# A nanobody against a DUF2924 domain

A tryptophan sits in a loop just ahead of a helix in this target, a DUF2924 domain-containing protein from Alphaproteobacteria. All structures and binding effects described here are predicted by computation, not measured.

Target sequence: MRADRDRPITGTRLLREWQGVEQVVTVTADGFEWQGRPYKSLSAIARAITGTRWNGWVFFGLRNHRGRT

Starting nanobody: QVQLQESGGGLVQPGGSLRLSCAASGSISDFADLGWYRQAPGKQRELVAAINGAGSTLYADSVKGRFTISRDNAKNTVYLQMNSLKPEDTAVYYCTAGAKDNDDEYWGQGTQVTVSS

Numbering runs sequentially along each chain, not by an antibody scheme. Each candidate makes replacements in the template, the best binder so far, and is compared with it. The first template is the starting nanobody, which cannot be placed reliably on the target.

## The CDR2 and CDR3 loops

Should I prioritize N52→Y in CDR2 together with D104→E in CDR3?

Prediction: No, binding falls. One replacement swaps a small amide for an aromatic ring, and the other lengthens an acid. Neither design has a dependable pose, so contacts cannot explain the drop.

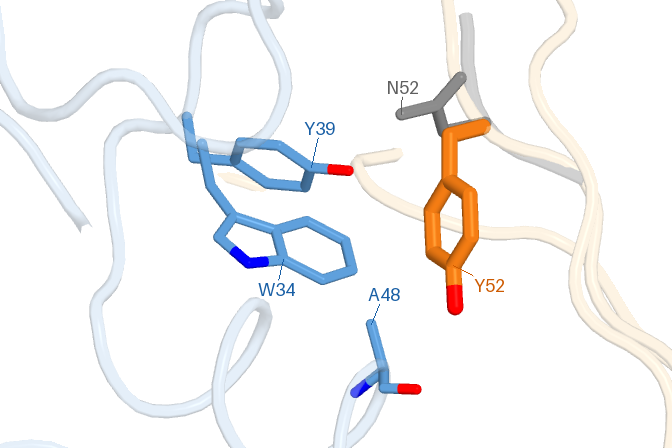
N52→Y near target W34, Y39 and A48, with the old binder overlaid on the new pose, the old side chain gray, the new one orange and target residues blue. Throughout, dashed lines are the polar contacts of just the one model drawn; the text goes by what most predictions agree on, which may be fewer bonds.

Suppose I51→P in CDR2 and D104→N in CDR3 are present. Is this a poorer binder?

Prediction: Yes, a poorer one. Proline restricts the backbone and asparagine removes a charge, but the pose stays uncertain and neither can be singled out.

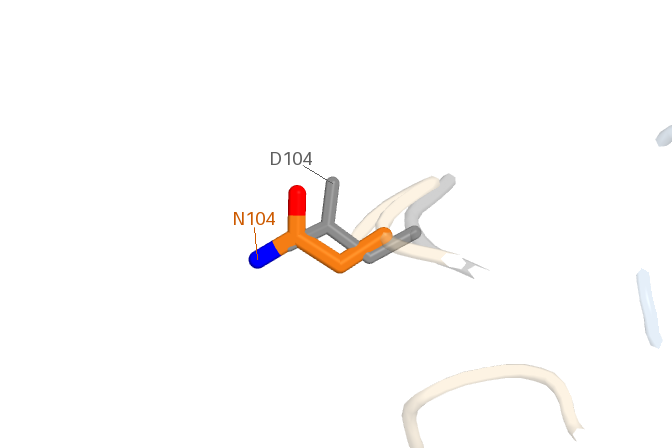
D104→N, with the old binder overlaid on the new pose and no target residue close enough to draw.

True or false: with N102→D in CDR3, the nanobody binds less well than the template.

Prediction: False; it binds about as well. Aspartate adds a negative charge with little change in shape, and the binder still finds no reliable placement. The template stays.

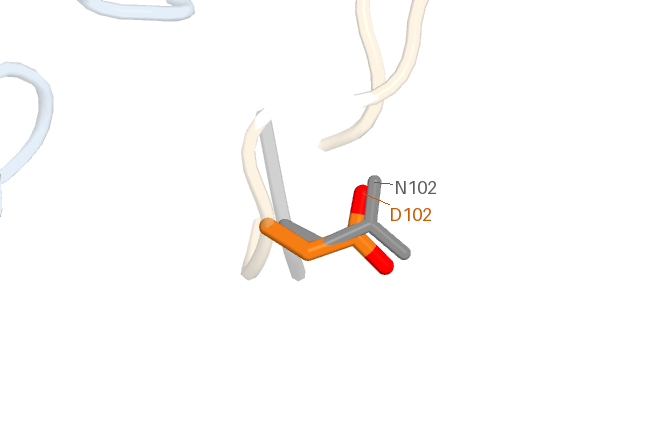
N102→D, with no target residue close enough to draw.

Tell me plainly: does D103→F in CDR3 help or harm binding?

Prediction: Neither, really. The aspartate has no trustworthy contacts to compare, while the new ring rests against target N55. That contact brings no evident advantage, and the replacement is not kept.

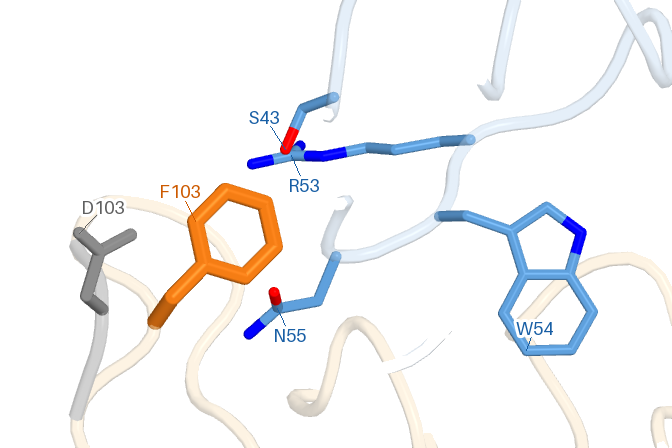
D103→F with target S43, R53, W54 and N55, the old binder overlaid on the new pose.

Is A99→G combined with N102→D, both in CDR3, worth prioritizing?

Prediction: Yes, binding rises, and this candidate becomes the template. A defined pose now emerges, with the backbone of binder G99 hydrogen-bonded to target N55. Binder D102 hydrogen-bonds to the target's S43 and to its backbone at L42, S43 and G56. It also lies against target S43 and W57, and its own backbone bonds to target R66.

Since N102→D alone changes little, the glycine appears to matter, perhaps by letting the loop bend so that the aspartate can reach. It is not tested alone, so the gain may need both.

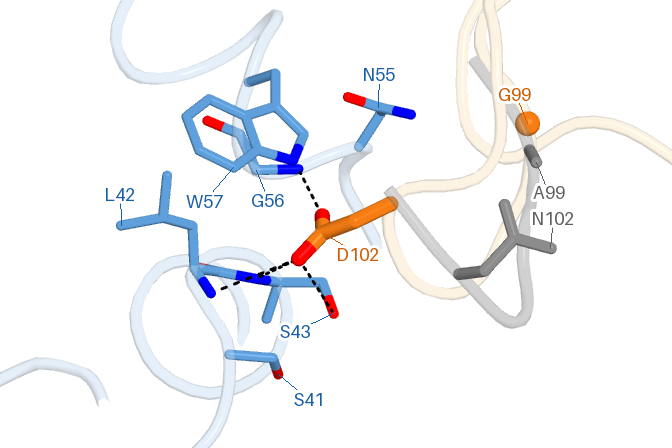
A99→G and N102→D with target S41, L42, S43, N55, G56 and W57.

Suppose CDR3 carries D101→Y. Does the nanobody become a poorer binder?

Prediction: Yes, it does. The aspartate only grazes target S43, whereas the tyrosine makes a backbone hydrogen bond to target N55. Binder D102 loses its packing against target S43 and its bond to target G56, and binder D103 loses a backbone bond to target N55. The loop seems to shift, though these contacts alone do not establish why the candidate suffers.

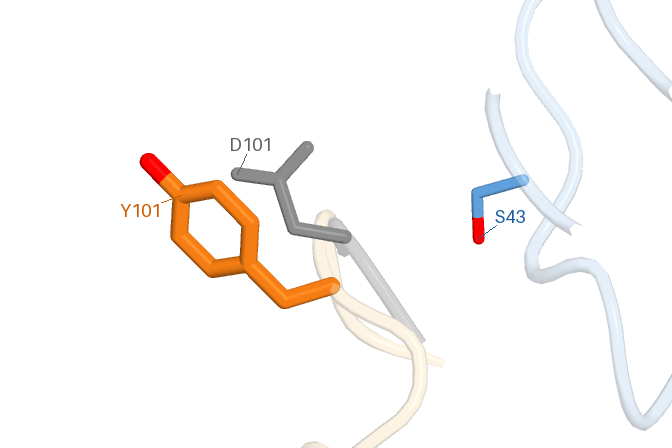
D101→Y beside target S43.

## CDR1, CDR2 and the surface around target W54

True or false: with N52→H and L58→I in CDR2, the nanobody no longer matches the template.

Prediction: True, it binds far less well. In the template, binder N52 hydrogen-bonds to target T52 and the backbone of target R53, and leans on target W54. Binder L58 nestles against the target's aromatic W18, W54 and F59. The candidate has no reliable pose, and this pairing cannot show which replacement is responsible.

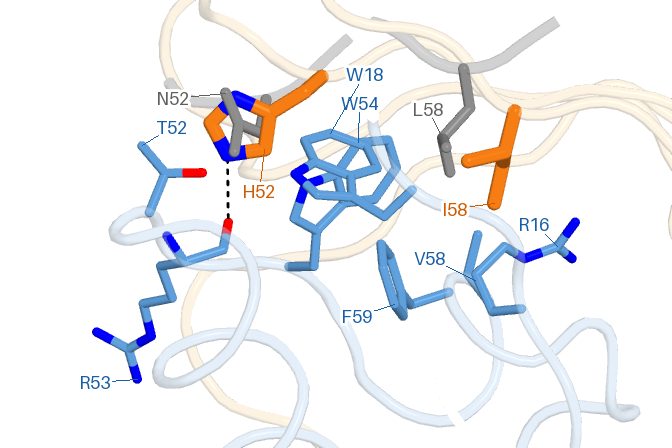
N52→H and L58→I with target R16, W18, T52, R53, W54 and F59.

Plainly, does A50→F in CDR2 help or harm?

Prediction: It harms binding. The alanine just brushes target W54 and V58, and with phenylalanine the pose becomes uncertain. A light contact need not mean spare room: the gap may fit a methyl group but not a ring.

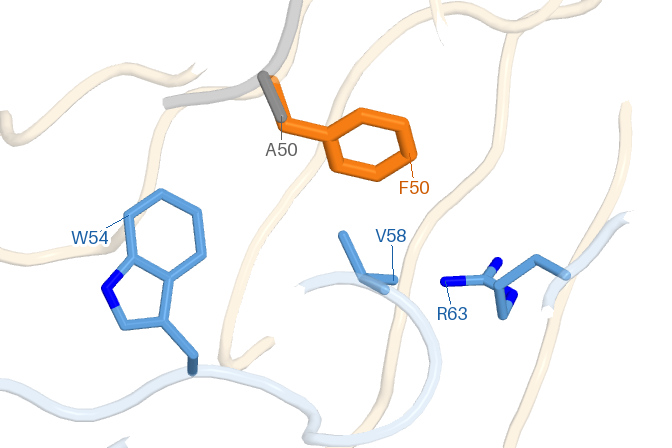
A50→F with target W54, V58 and R63.

Should N52→L in CDR2 be a priority when choosing binders to make?

Prediction: No, binding falls steeply. Leucine is close to asparagine in size, but its side chain cannot hydrogen-bond to target T52 or R53, and the defined pose disappears. This suggests that the position needs polar partners satisfied, even beside a tryptophan.

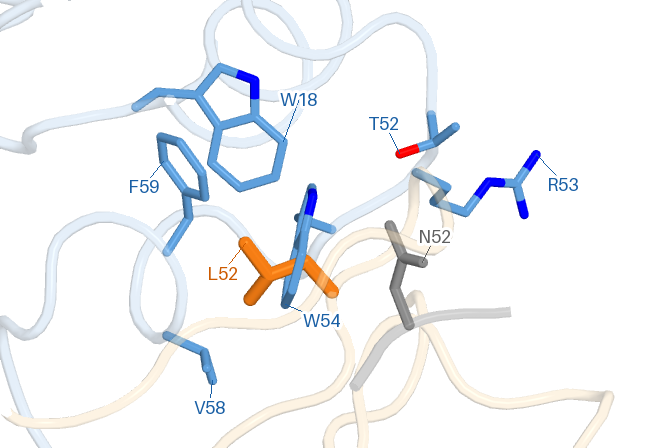
L52, from N52→L, laid onto the earlier pose near target T52, R53 and W54.

Suppose L58→F is present in CDR2. Is the result a poorer binder?

Prediction: Yes, a poorer one. Leucine fits against target W18, W54 and F59, while the phenylalanine candidate cannot be placed with confidence. An aromatic partner might seem natural here, but the rigid ring is probably too large or the wrong shape.

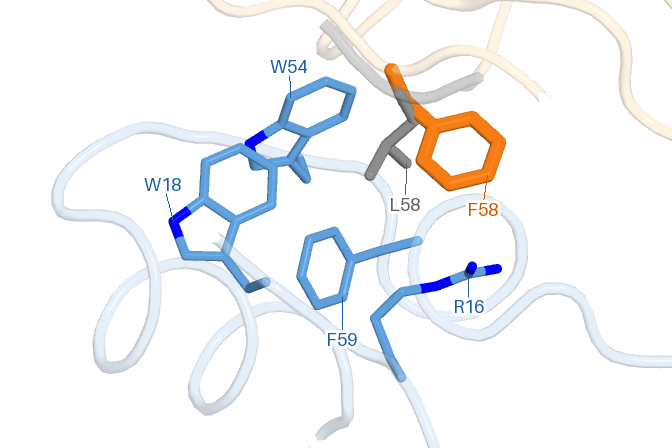
L58→F with target R16, W18, W54 and F59.

True or false: D33→L in CDR1 leaves the nanobody binding less well than the template.

Prediction: True, and by a wide margin. The aspartate sits against target W54 and V58 and hydrogen-bonds to the backbone of target N55. Leucine suits those nonpolar neighbours in principle, but it cannot make that bond, which may be why no dependable pose remains.

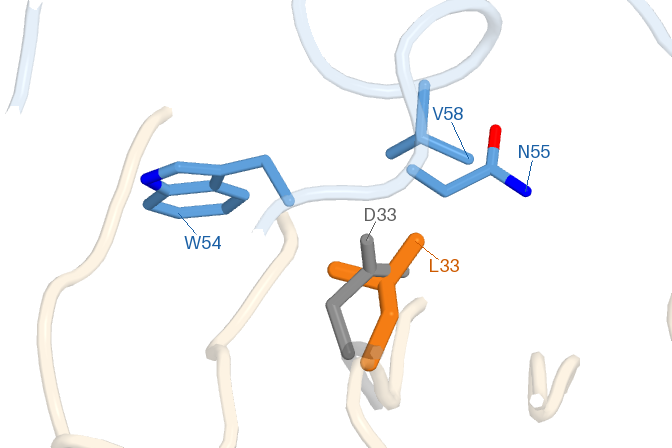
D33→L with target W54, N55 and V58.

Tell me plainly whether N52→K in CDR2 helps or harms.

Prediction: It harms binding greatly, and the pose is no longer reliable. Lysine is polar, but it is long and positively charged next to target R53. It probably cannot reproduce the compact amide's bonds to target T52 and R53.

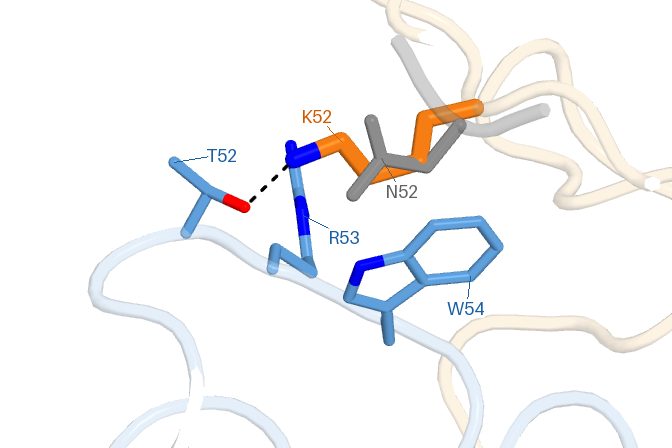
N52→K with target T52, R53 and W54.

Should I prioritize D33→E in CDR1?

Prediction: No, binding drops sharply and the placement becomes uncertain. Glutamate keeps the charge and adds only a methylene group. Taken with the leucine result, this suggests that the bond to the backbone of target N55 needs an acceptor at just the aspartate's reach.

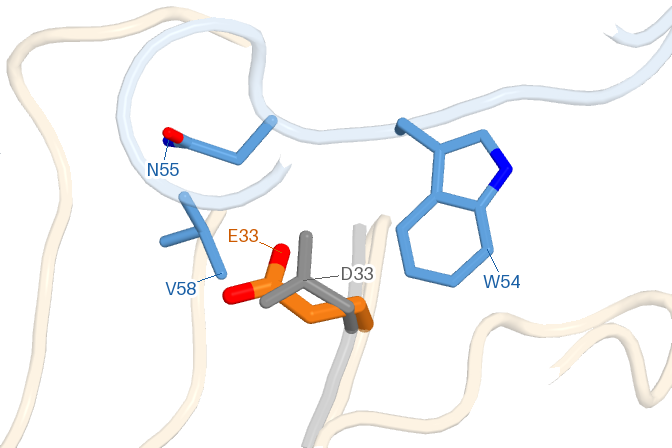
D33→E with target W54, N55 and V58.

Suppose L58→I is the only replacement. Does this make a poorer binder?

Prediction: No, a better one, and it becomes the template. Isoleucine keeps the leucine's contacts with target W18, W54 and F59 and also reaches target R16. The gain comes despite the loss of a salt bridge between binder D104 and target R66. Branching nearer the backbone may fit this patch better without the bulk of a ring. The result also points to the histidine as the likely problem in the earlier pairing with N52→H.

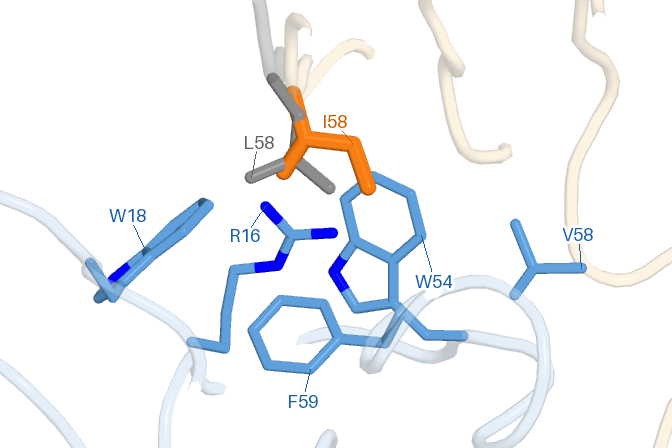
L58→I with target R16, W18, W54, V58 and F59.

True or false: with N52→G in CDR2 and D101→A in CDR3, binding falls short of the template's.

Prediction: True, far short, with no trustworthy pose. Glycine removes the side chain that bonds to target T52 and R53 and rests on target W54, while binder D101 has only a glancing contact with target S43 to lose. Position 52 is the likelier cause, but the effects are not separated.

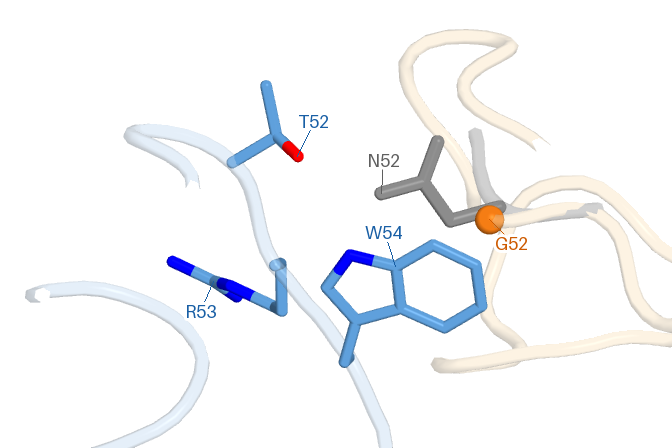
N52→G laid onto the earlier pose, with target T52, R53 and W54.

## CDR3 and the surface around target N55

Put plainly, does D102→W help or harm?

Prediction: It harms binding severely. The aspartate hydrogen-bonds to the target at L42, S43 and G56 and lies against target W57, whereas the tryptophan simply rests on target N55. Binder A32 and D103 lose contacts with target N55, and new contacts between framework Q44 and target R63 do not compensate. A small carboxylate suits a cluster of backbone donors in a way that a bulky indole probably cannot.

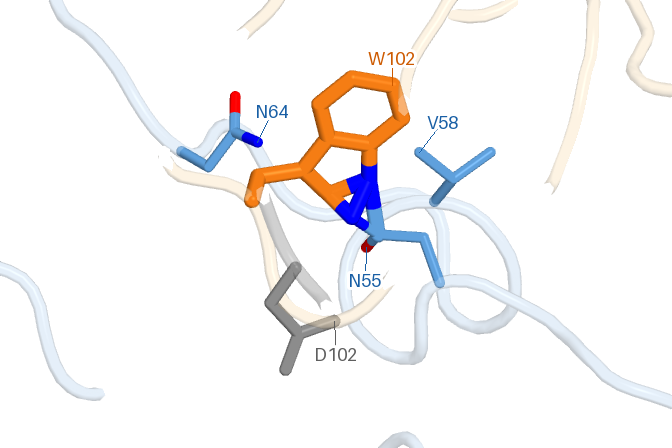
D102→W with target N55, V58 and N64, the old binder overlaid on the new pose.

Is E105→I, near the end of CDR3, one to prioritize?

Prediction: Yes, binding rises, and the replacement is carried forward. Glutamate lies against target V58. Isoleucine does too, while also meeting target R63 and making a backbone hydrogen bond to target N64. A nonpolar side chain plausibly suits the valine better than a charged one.

Elsewhere, binder Y37 gains contact with target L62, binder D101 a backbone bond to target N55, and binder D102 contact with target S41. The D102 and D103 contacts lost with D101→Y are lost here too, so they appear dispensable.

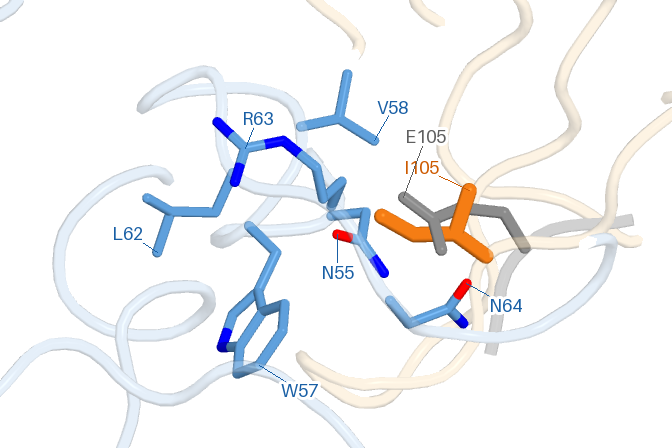
E105→I with target N55, W57, V58, L62, R63 and N64.

Suppose G98→M is present in CDR3. Is this a poorer binder?

Prediction: Yes, a much poorer one. Glycine hardly meets target N55 and V58, while methionine presses against both. CDR3 gains other contacts, including a salt bridge from binder D101 to target R53. However, binder D33, Y37 and S56 lose their packing against target V58, L62 and W18, respectively. The added bulk may wedge the rest of the nanobody away from the surface.

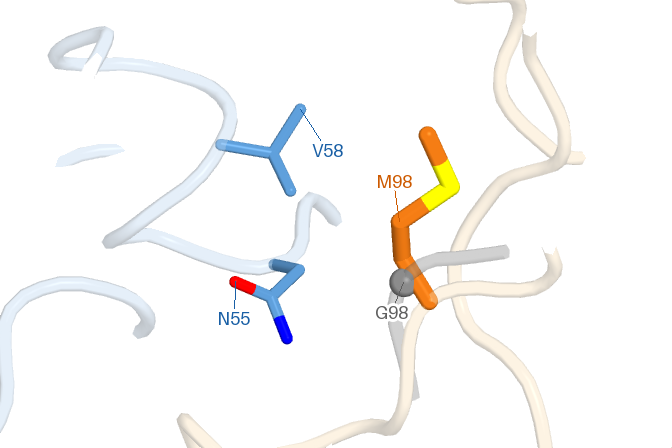
G98→M with target N55 and V58.

## The whole interface

The best design overall carries L58→I, A99→G, N102→D and E105→I. It is predicted to bind far better than the starting nanobody, with moderate confidence in the modelled interface.

Final nanobody: QVQLQESGGGLVQPGGSLRLSCAASGSISDFADLGWYRQAPGKQRELVAAINGAGSTIYADSVKGRFTISRDNAKNTVYLQMNSLKPEDTAVYYCTAGGKDDDDIYWGQGTQVTVSS

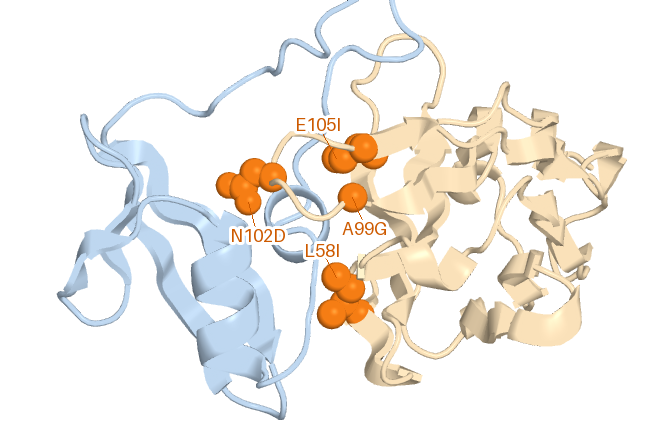
The final complex, with the target pale blue, the binder pale orange and the side chains that differ from the start shown as orange spheres.

What does this target want from a binder?

The predictions favor short polar side chains that meet the target's backbone. These are binder D33 at target N55, binder N52 at target T52 and R53, and binder D102 at target L42 and S43. They also favor branched aliphatic side chains at the nonpolar patches: binder I58 against target R16, W18, W54 and F59, and binder I105 against target V58 and R63. Framework Y37, L47 and W107 extend the modelled interface along target V58 to R66, though no replacement tests them.

Where the chains come close, the predictions favor small residues, namely binder A50, G98 and, alongside D102, G99. They argue against aromatic rings at binder positions 50, 58, 101 and 102, against bulk at 98, and against giving up N52 or D33, even for a side chain of similar size or the same charge.